Side-Chain Changes in a Nanobody Against Odorant Binding Protein 83

The target is putative odorant binding protein 83 from Chalcidoidea.

Target sequence: MRLTLQLITLVSLVAIFKTTESKMTMDQIKNTLKPFKNSCIKKISPDVAMVEATKSGQFPEDATLMCFLKCVLSMMKVMKNGEILLPSIMQQIDIMMPDEYVETMKEICTNCYEMSLKVDDACEKAYVFVKCYYNTNSELYFFP

Starting nanobody, numbered sequentially: EVQLVESGGGLVQAGGSLRLSCVASGITLDSPWLAWYRQPPGNERDWVATILGTIQFYADSVKGRFTVSRDNAKNTLYLQMNSLEPEDTATYYCWDQKHEIWGQGTLVTVSS

Backbone model:
Amino acid sequence: MRLTLQLITLVSLVAIFKTTESKMTMDQIKNTLKPFKNSCIKKISPDVAMVEATKSGQFPEDATLMCFLKCVLSMMKVMKNGEILLPSIMQQIDIMMPDEYVETMKEICTNCYEMSLKVDDACEKAYVFVKCYYNTNSELYFFP
Amino acid sequence: EVQLVESGGGLVQAGGSLRLSCVASGITLDSPWLAWYRQPPGNERDWVATILGTIQFYADSVKGRFTVSRDNAKNTLYLQMNSLEPEDTATYYCWDQKHEIWGQGTLVTVSS
Repeated sequence: MRLTLQLITLVSLVAIFKTTESKMTMDQIKNTLKPFKNSCIKKISPDVAMVEATKSGQFPEDATLMCFLKCVLSMMKVMKNGEILLPSIMQQIDIMMPDEYVETMKEICTNCYEMSLKVDDACEKAYVFVKCYYNTNSELYFFP
Repeated sequence: EVQLVESGGGLVQAGGSLRLSCVASGITLDSPWLAWYRQPPGNERDWVATILGTIQFYADSVKGRFTVSRDNAKNTLYLQMNSLEPEDTATYYCWDQKHEIWGQGTLVTVSS
């Protein structure tokens, strides 16, 4: 709900929304992943422009980008030993995500987890999962 | 007034331990995302550890040595720091992501 409403009306709507907040906003969630991104840039040394391009839906089939995405999922504790950990994903969604998005995000992650099972390589698995998420719903995409 | 107050810092020899506390007042410390950061002298603020609900995350430089925890009954976030090294010297800050507030910091100095 972003508006070109009159100032008085906008101030009233903002006040109402603040009184009904329960969990973190999507912007706050994106900010929580910044330390993981920074750590993985240091570890993997990816092309930073290629990493930034994923935020607009560009997913080149680059091995270093794929391993960067694996690094991020590993730091989030949703990937370990070459396997995506769907129970961990579900737990973190329940803890952190806005209530209105929880069921949608669980559905996206379940479907994209199943897609990721088509490949064996851990870096490719992470890439397939994250790209699937973006292509399913870019509005709820939050990966760094 | 709403604030986070860190305590437990001080001077300690390398190999020693300290326990930092971050006590919230004016709010309940119920953020799903609570974190510790540190700012070494003359450097930028670096992430140290996060607790998401009960799940703990650590920067590589502190993994295995530091433990983050929370005590809801005391409205407090903790950082247990073991096997301290001179490179751990910094001002340590707690961060509440939900309320978007920082504590004032507590200085930790690790001497060789």

All structures and binding outcomes here come from computation rather than experiment.

Model output for L52Y, in the binder's CDR2, indicates greatly impaired binding. In the starting design, which is the reference until a variant surpasses it, Leu52 lies against target Gln92, Ile95 and Met96. Tyrosine yields no reliable complex, perhaps because its ring is too bulky here.

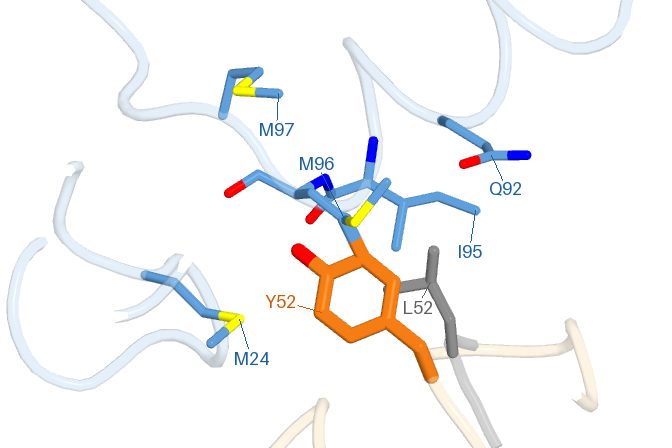
L52Y near target Gln92, Ile95 and Met96, with the old side chain gray, the new one orange and target residues blue. The close-ups each come from a single predicted structure, whose polar contacts are dashed; the text goes by what most predictions agree on, which may be fewer bonds.

Following Y58N, the modelled complex shows about the same binding. This CDR2 tyrosine only grazes target Met75, and asparagine makes no lasting contact, so little seems to be at stake. The reference stands.

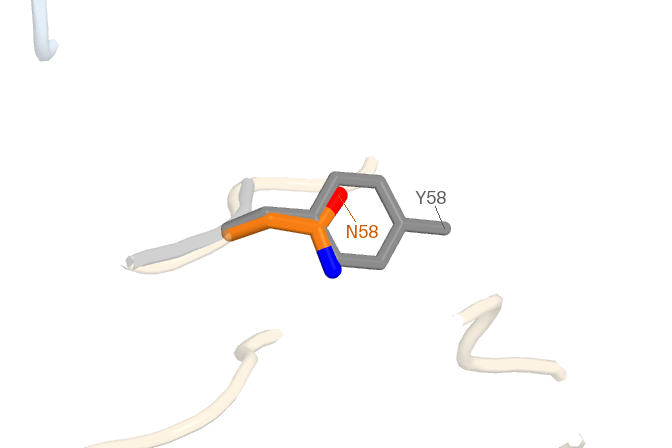
Y58N, with no target residue close enough to draw.

The variant combining L52M, F57D and K98N looks like a large step backward in predicted binding, with no dependable pose. Binder Phe57 normally rests against target Phe36, Met75, Met76 and Lys77, a largely nonpolar surface where aspartate would be costly to bury. CDR3 Lys98 is peripheral, but the three effects cannot be separated.

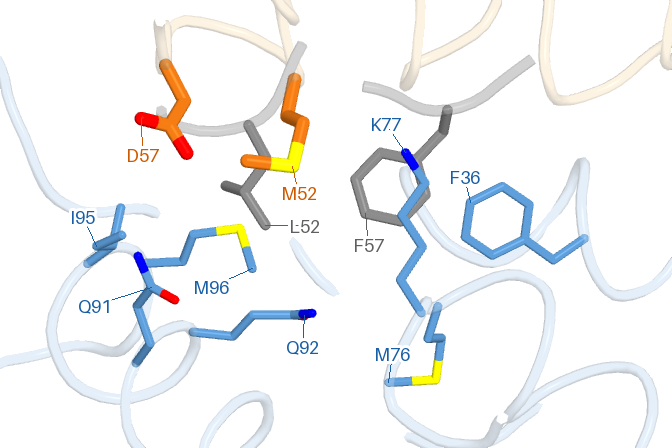
L52M and F57D near target Phe36, Met76, Ile95 and Met96.

Following T54D, the target is expected to be bound far worse than by the reference. CDR2 Thr54 merely brushes target Gln91, aspartate finds no steady partner, and binder Gln97 loses its packing against target Thr32. These small differences do not explain so large a decline.

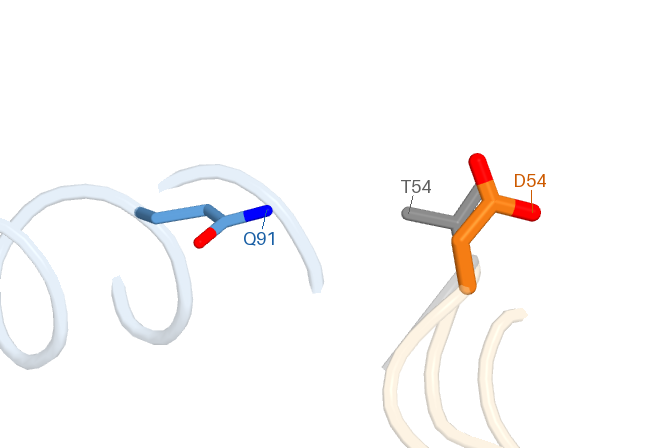
T54D near target Gln91.

Relative to the reference, F57L is predicted to bind much worse, and the model cannot place the binder confidently. Leucine is hydrophobic too, so the patch around target Phe36 and Met76 probably needs the breadth of a flat ring.

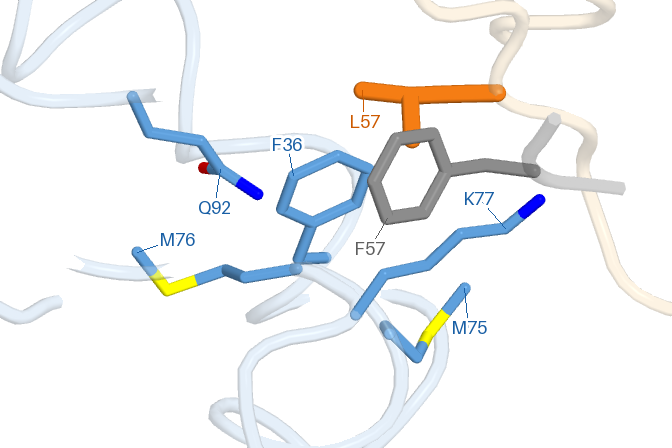
F57L near target Phe36, Met75, Met76 and Lys77.

It seems that W33H, in CDR1, is favorable to predicted binding. Tryptophan spans target Met24, Thr32, Phe36 and Met96, whereas histidine touches only Thr32 and hydrogen bonds to it. Binder Gln97 trades packing for hydrogen bonds to target Thr32 and the Gln28 backbone, and binder Ile55 gains target Ile95. A smaller ring may let the neighboring residues settle more favorably. This variant becomes the reference.

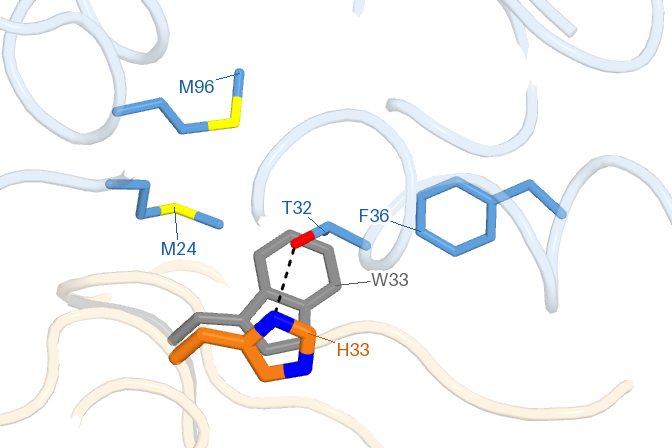
W33H near target Met24, Thr32, Phe36 and Met96.

Model output for I55V indicates impaired binding. CDR2 Ile55 lies along target Gln91, Gln92 and Ile95, while valine only skims target Lys77 and Gln91. One carbon shorter, it apparently lacks the reach to cover this helix, and Ile55 stays.

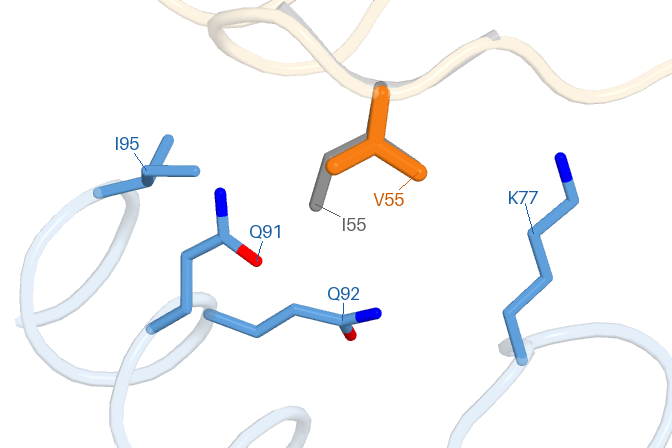
I55V near target Lys77, Gln91, Gln92 and Ile95.

Following L52M alone, the modelled complex shows greatly impaired binding. Methionine keeps leucine's contacts with target Ile95 and Met96 and adds Gln92, but binder Gln97 loses its hydrogen bond to target Thr32. Touching more residues need not mean fitting better, and leucine's compact, branched shape may matter.

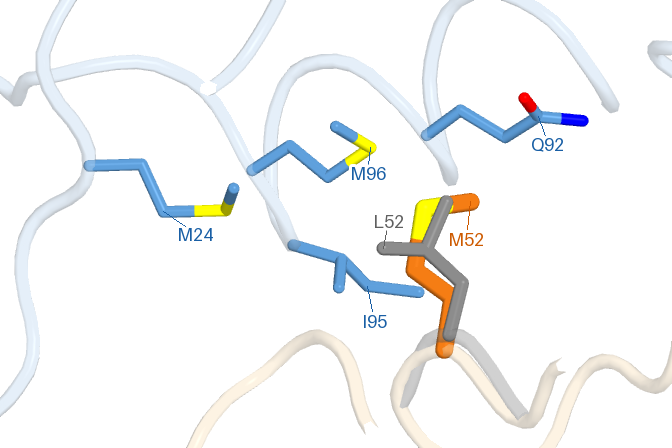
L52M near target Gln92, Ile95 and Met96.

Together, P32I, L52A and K98R look like a step backward in the predictions. In CDR1, Ile32 extends proline's contact with target Met24 to Ser22 and Lys23, but binder Ala52 scarcely reaches target Ile95 and Met96, and Arg98 stays peripheral. Binder Gln97 also loses its hydrogen bonds with target Gln28. A gap at position 52 is a plausible cause, though this variant does not isolate it.

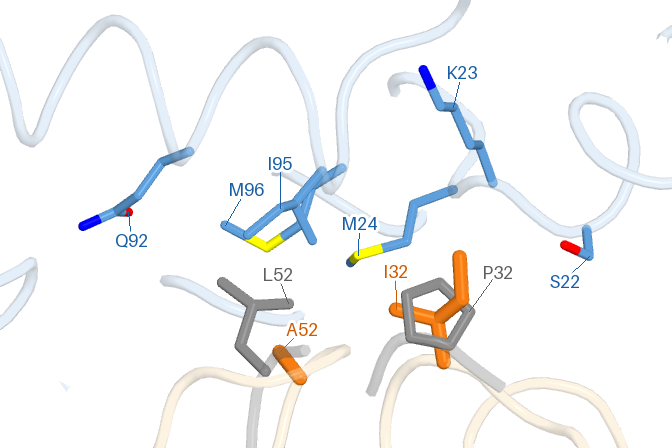
P32I and L52A near target Lys23, Met24, Ile95 and Met96.

Following G53I, the target is expected to be bound better than by the reference. Glycine, having no side chain, hardly meets target Ile95, while isoleucine sits against it. Binder Leu52 meanwhile exchanges that contact for target Thr32. Added nonpolar surface in this part of CDR2 likely helps, and the change is carried forward.

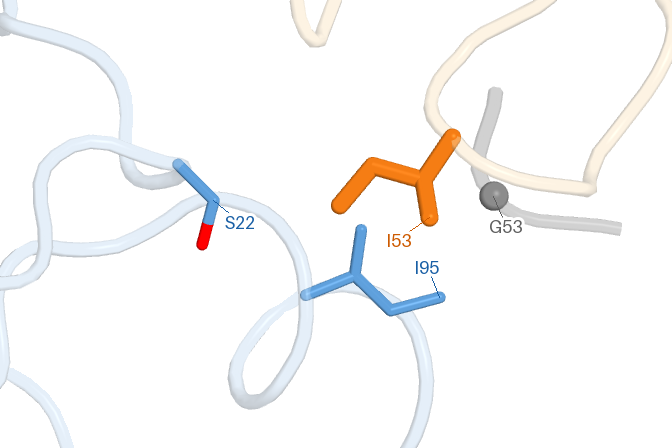
G53I near target Ser22 and Ile95.

Relative to the reference, F57W is predicted to bind far worse. Tryptophan retains phenylalanine's contacts with target Phe36, Met76 and Lys77, adds Thr32, and hydrogen bonds to the Met76 backbone. Those gains do not explain the result, although the double ring may be too wide to fit comfortably.

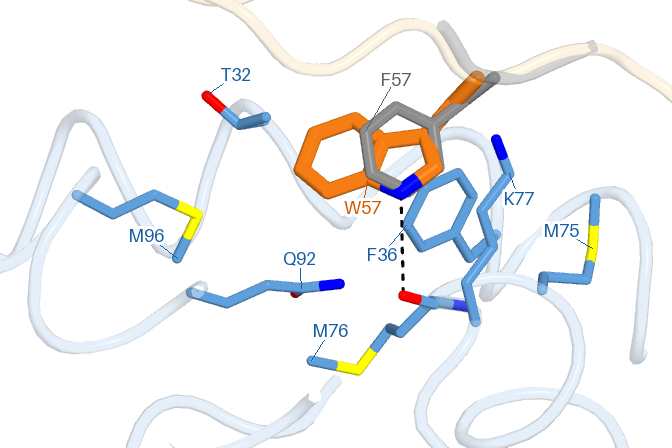
F57W near target Thr32, Phe36, Met76 and Lys77.

It seems that P32I, I53A and Q56E, introduced together, are favorable to predicted binding. Binder Ile32 adds target Lys23 to the Met24 contact, and Ala53 still meets target Ile95 despite its size. Binder Glu56 keeps its backbone hydrogen bond to target Lys77, and its negative charge may complement that lysine, though no salt bridge appears. No single change can be credited, and all three enter the reference.

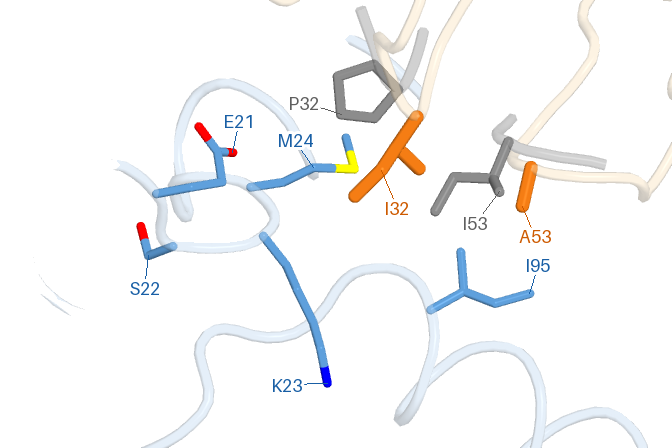
P32I and I53A near target Lys23, Met24 and Ile95.

Model output for H33Y indicates essentially unaltered binding. Tyrosine still touches target Thr32, but both histidine's hydrogen bond to it and that of binder Gln97 disappear. Those bonds therefore seem dispensable, and a single ring may matter more. His33 is retained.

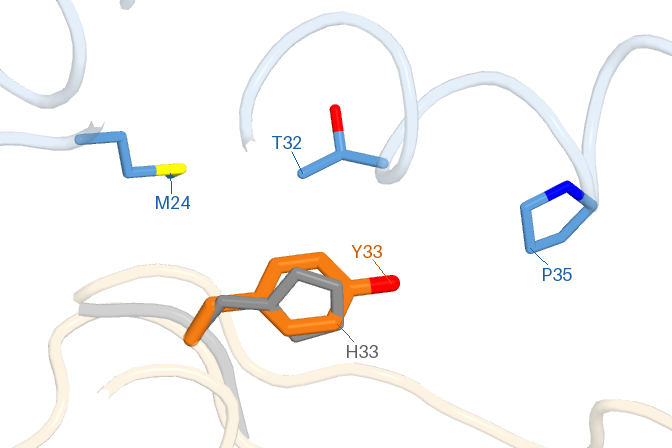
H33Y near target Met24, Thr32 and Pro35.

Following L52K, the complex shows greatly impaired predicted binding and no trustworthy pose. Binder Leu52 now nestles against target Met24 and Met96, which would offer little compensation for stripping water from a charged lysine.

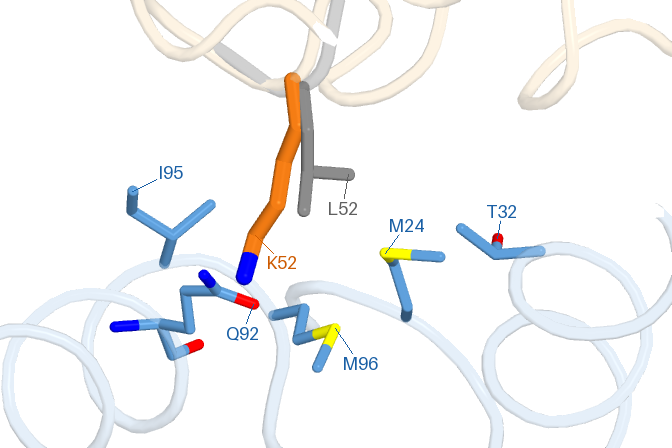
L52K, laid onto the earlier design's pose, near target Met24, Ile95 and Met96.

The combination of H33S, Q97L and K98H looks like a setback for modelled binding. Binder Ser33 keeps the hydrogen bond to target Thr32 but loses the ring's packing. Leu97 still touches target Gln28 but cannot hydrogen bond to Thr32, and His98 only grazes Gln28. Either loss could contribute, and the reference stands.

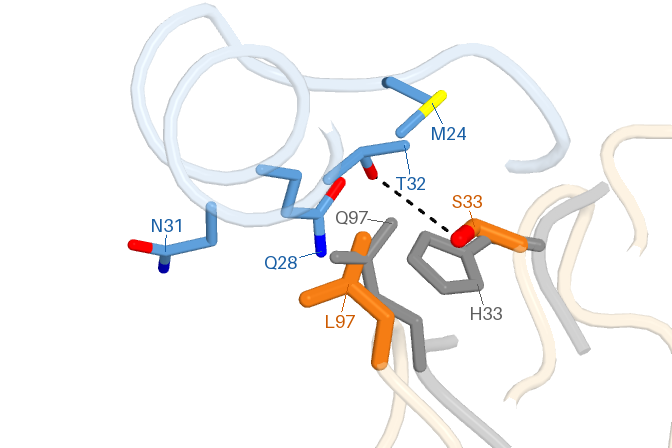
H33S and Q97L near target Gln28, Asn31 and Thr32.

Following Q97N, the target is expected to be bound about as well as by the reference. The shorter CDR3 amide still lies against target Gln28 and hydrogen bonds to its backbone instead of to Thr32. One polar contact apparently substitutes for another, and Gln97 stays.

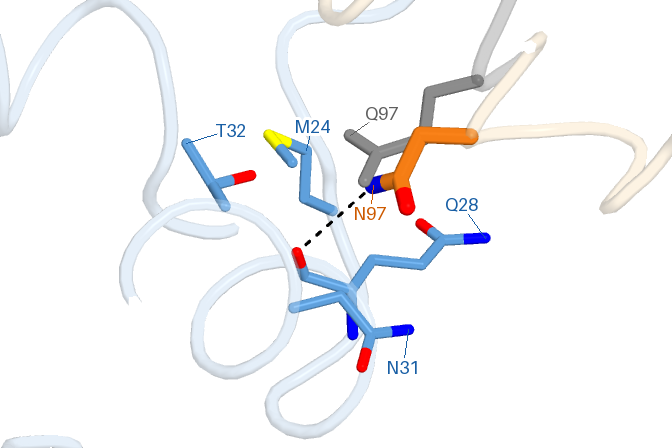
Q97N near target Gln28, Asn31 and Thr32.

Relative to the reference, K98Y is predicted to bind much worse. Neither side chain holds a steady target contact, yet binder Ala53 loses target Ile95 and binder Ile55 loses target Gln91. The effect may be indirect, and the local contacts do not account for it.

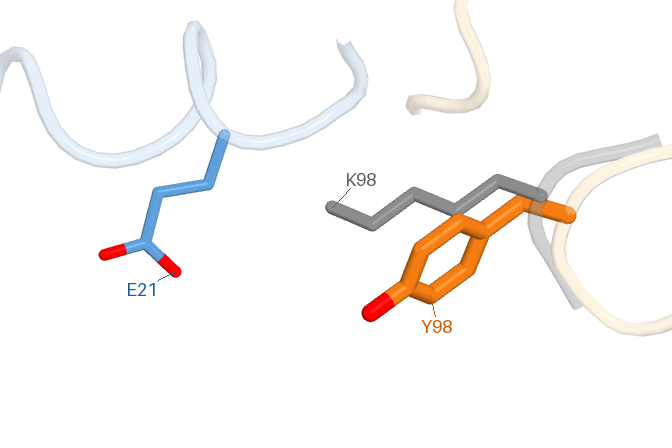
K98Y near target Glu21.

It seems that F57Y is of little consequence for predicted binding. Tyrosine preserves the contacts with target Phe36, Met76 and Lys77, and its hydroxyl adds a hydrogen bond to target Gln92 without evident benefit. The six-membered ring appears to be what counts, and Phe57 remains.

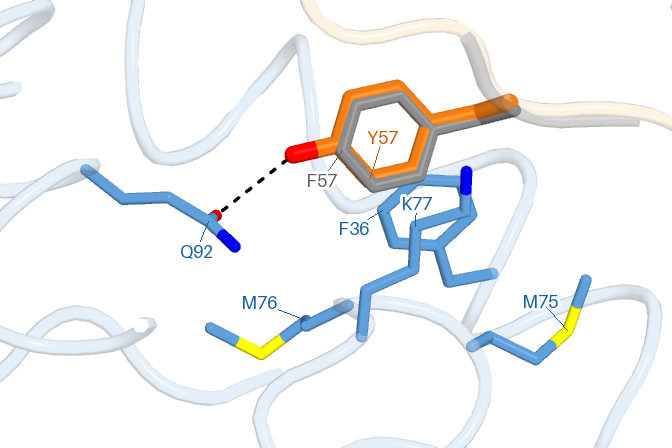
F57Y near target Phe36, Met76, Lys77 and Gln92.

The best design overall differs from the start by P32I, W33H, G53A and Q56E. It is predicted to bind far better, with a confidently modelled interface.

Final sequence: EVQLVESGGGLVQAGGSLRLSCVASGITLDSIHLAWYRQPPGNERDWVATILATIEFYADSVKGRFTVSRDNAKNTLYLQMNSLEPEDTATYYCWDQKHEIWGQGTLVTVSS

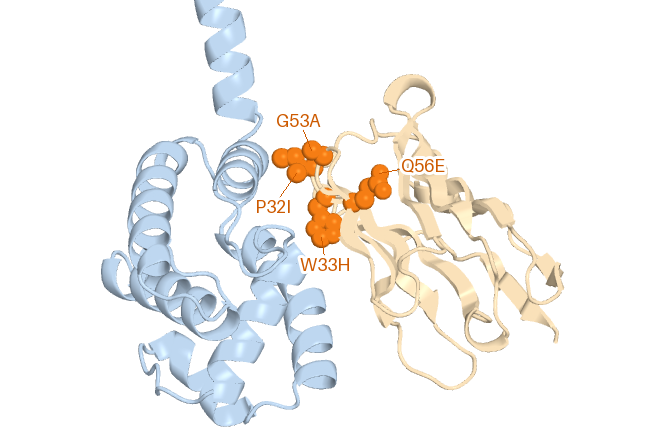
The final complex, with the target pale blue, the binder pale orange and side chains that differ from the start as orange spheres.

Against this target, the predictions favor a closely fitted, mostly nonpolar CDR2. They prefer leucine at binder position 52 against target Met24 and Met96, and phenylalanine or tyrosine at 57 against target Phe36, Met76 and Lys77. Along the target helix bearing Gln91, Gln92 and Ile95, they favor isoleucine at binder position 55 and a nonpolar side chain at 53, where alanine suffices in the final combination.

Near target Gln28 and Thr32, they favor histidine or tyrosine at binder position 33 and accept either amide at 97. Binder Ile32, against target Lys23 and Met24, and Glu56, beside target Lys77, are supported only as part of a group. In the framework, Trp47 rests on target Pro35, Phe36 and Met75, and Asp60 forms a salt bridge with target Lys43, though neither is tested.

The predictions disfavor every replacement tried for binder Leu52, leucine or tryptophan at 57, shortening Ile55, aspartate at 54 and tyrosine at 98. Throughout, side-chain size and shape appear to be a better guide than added contacts alone.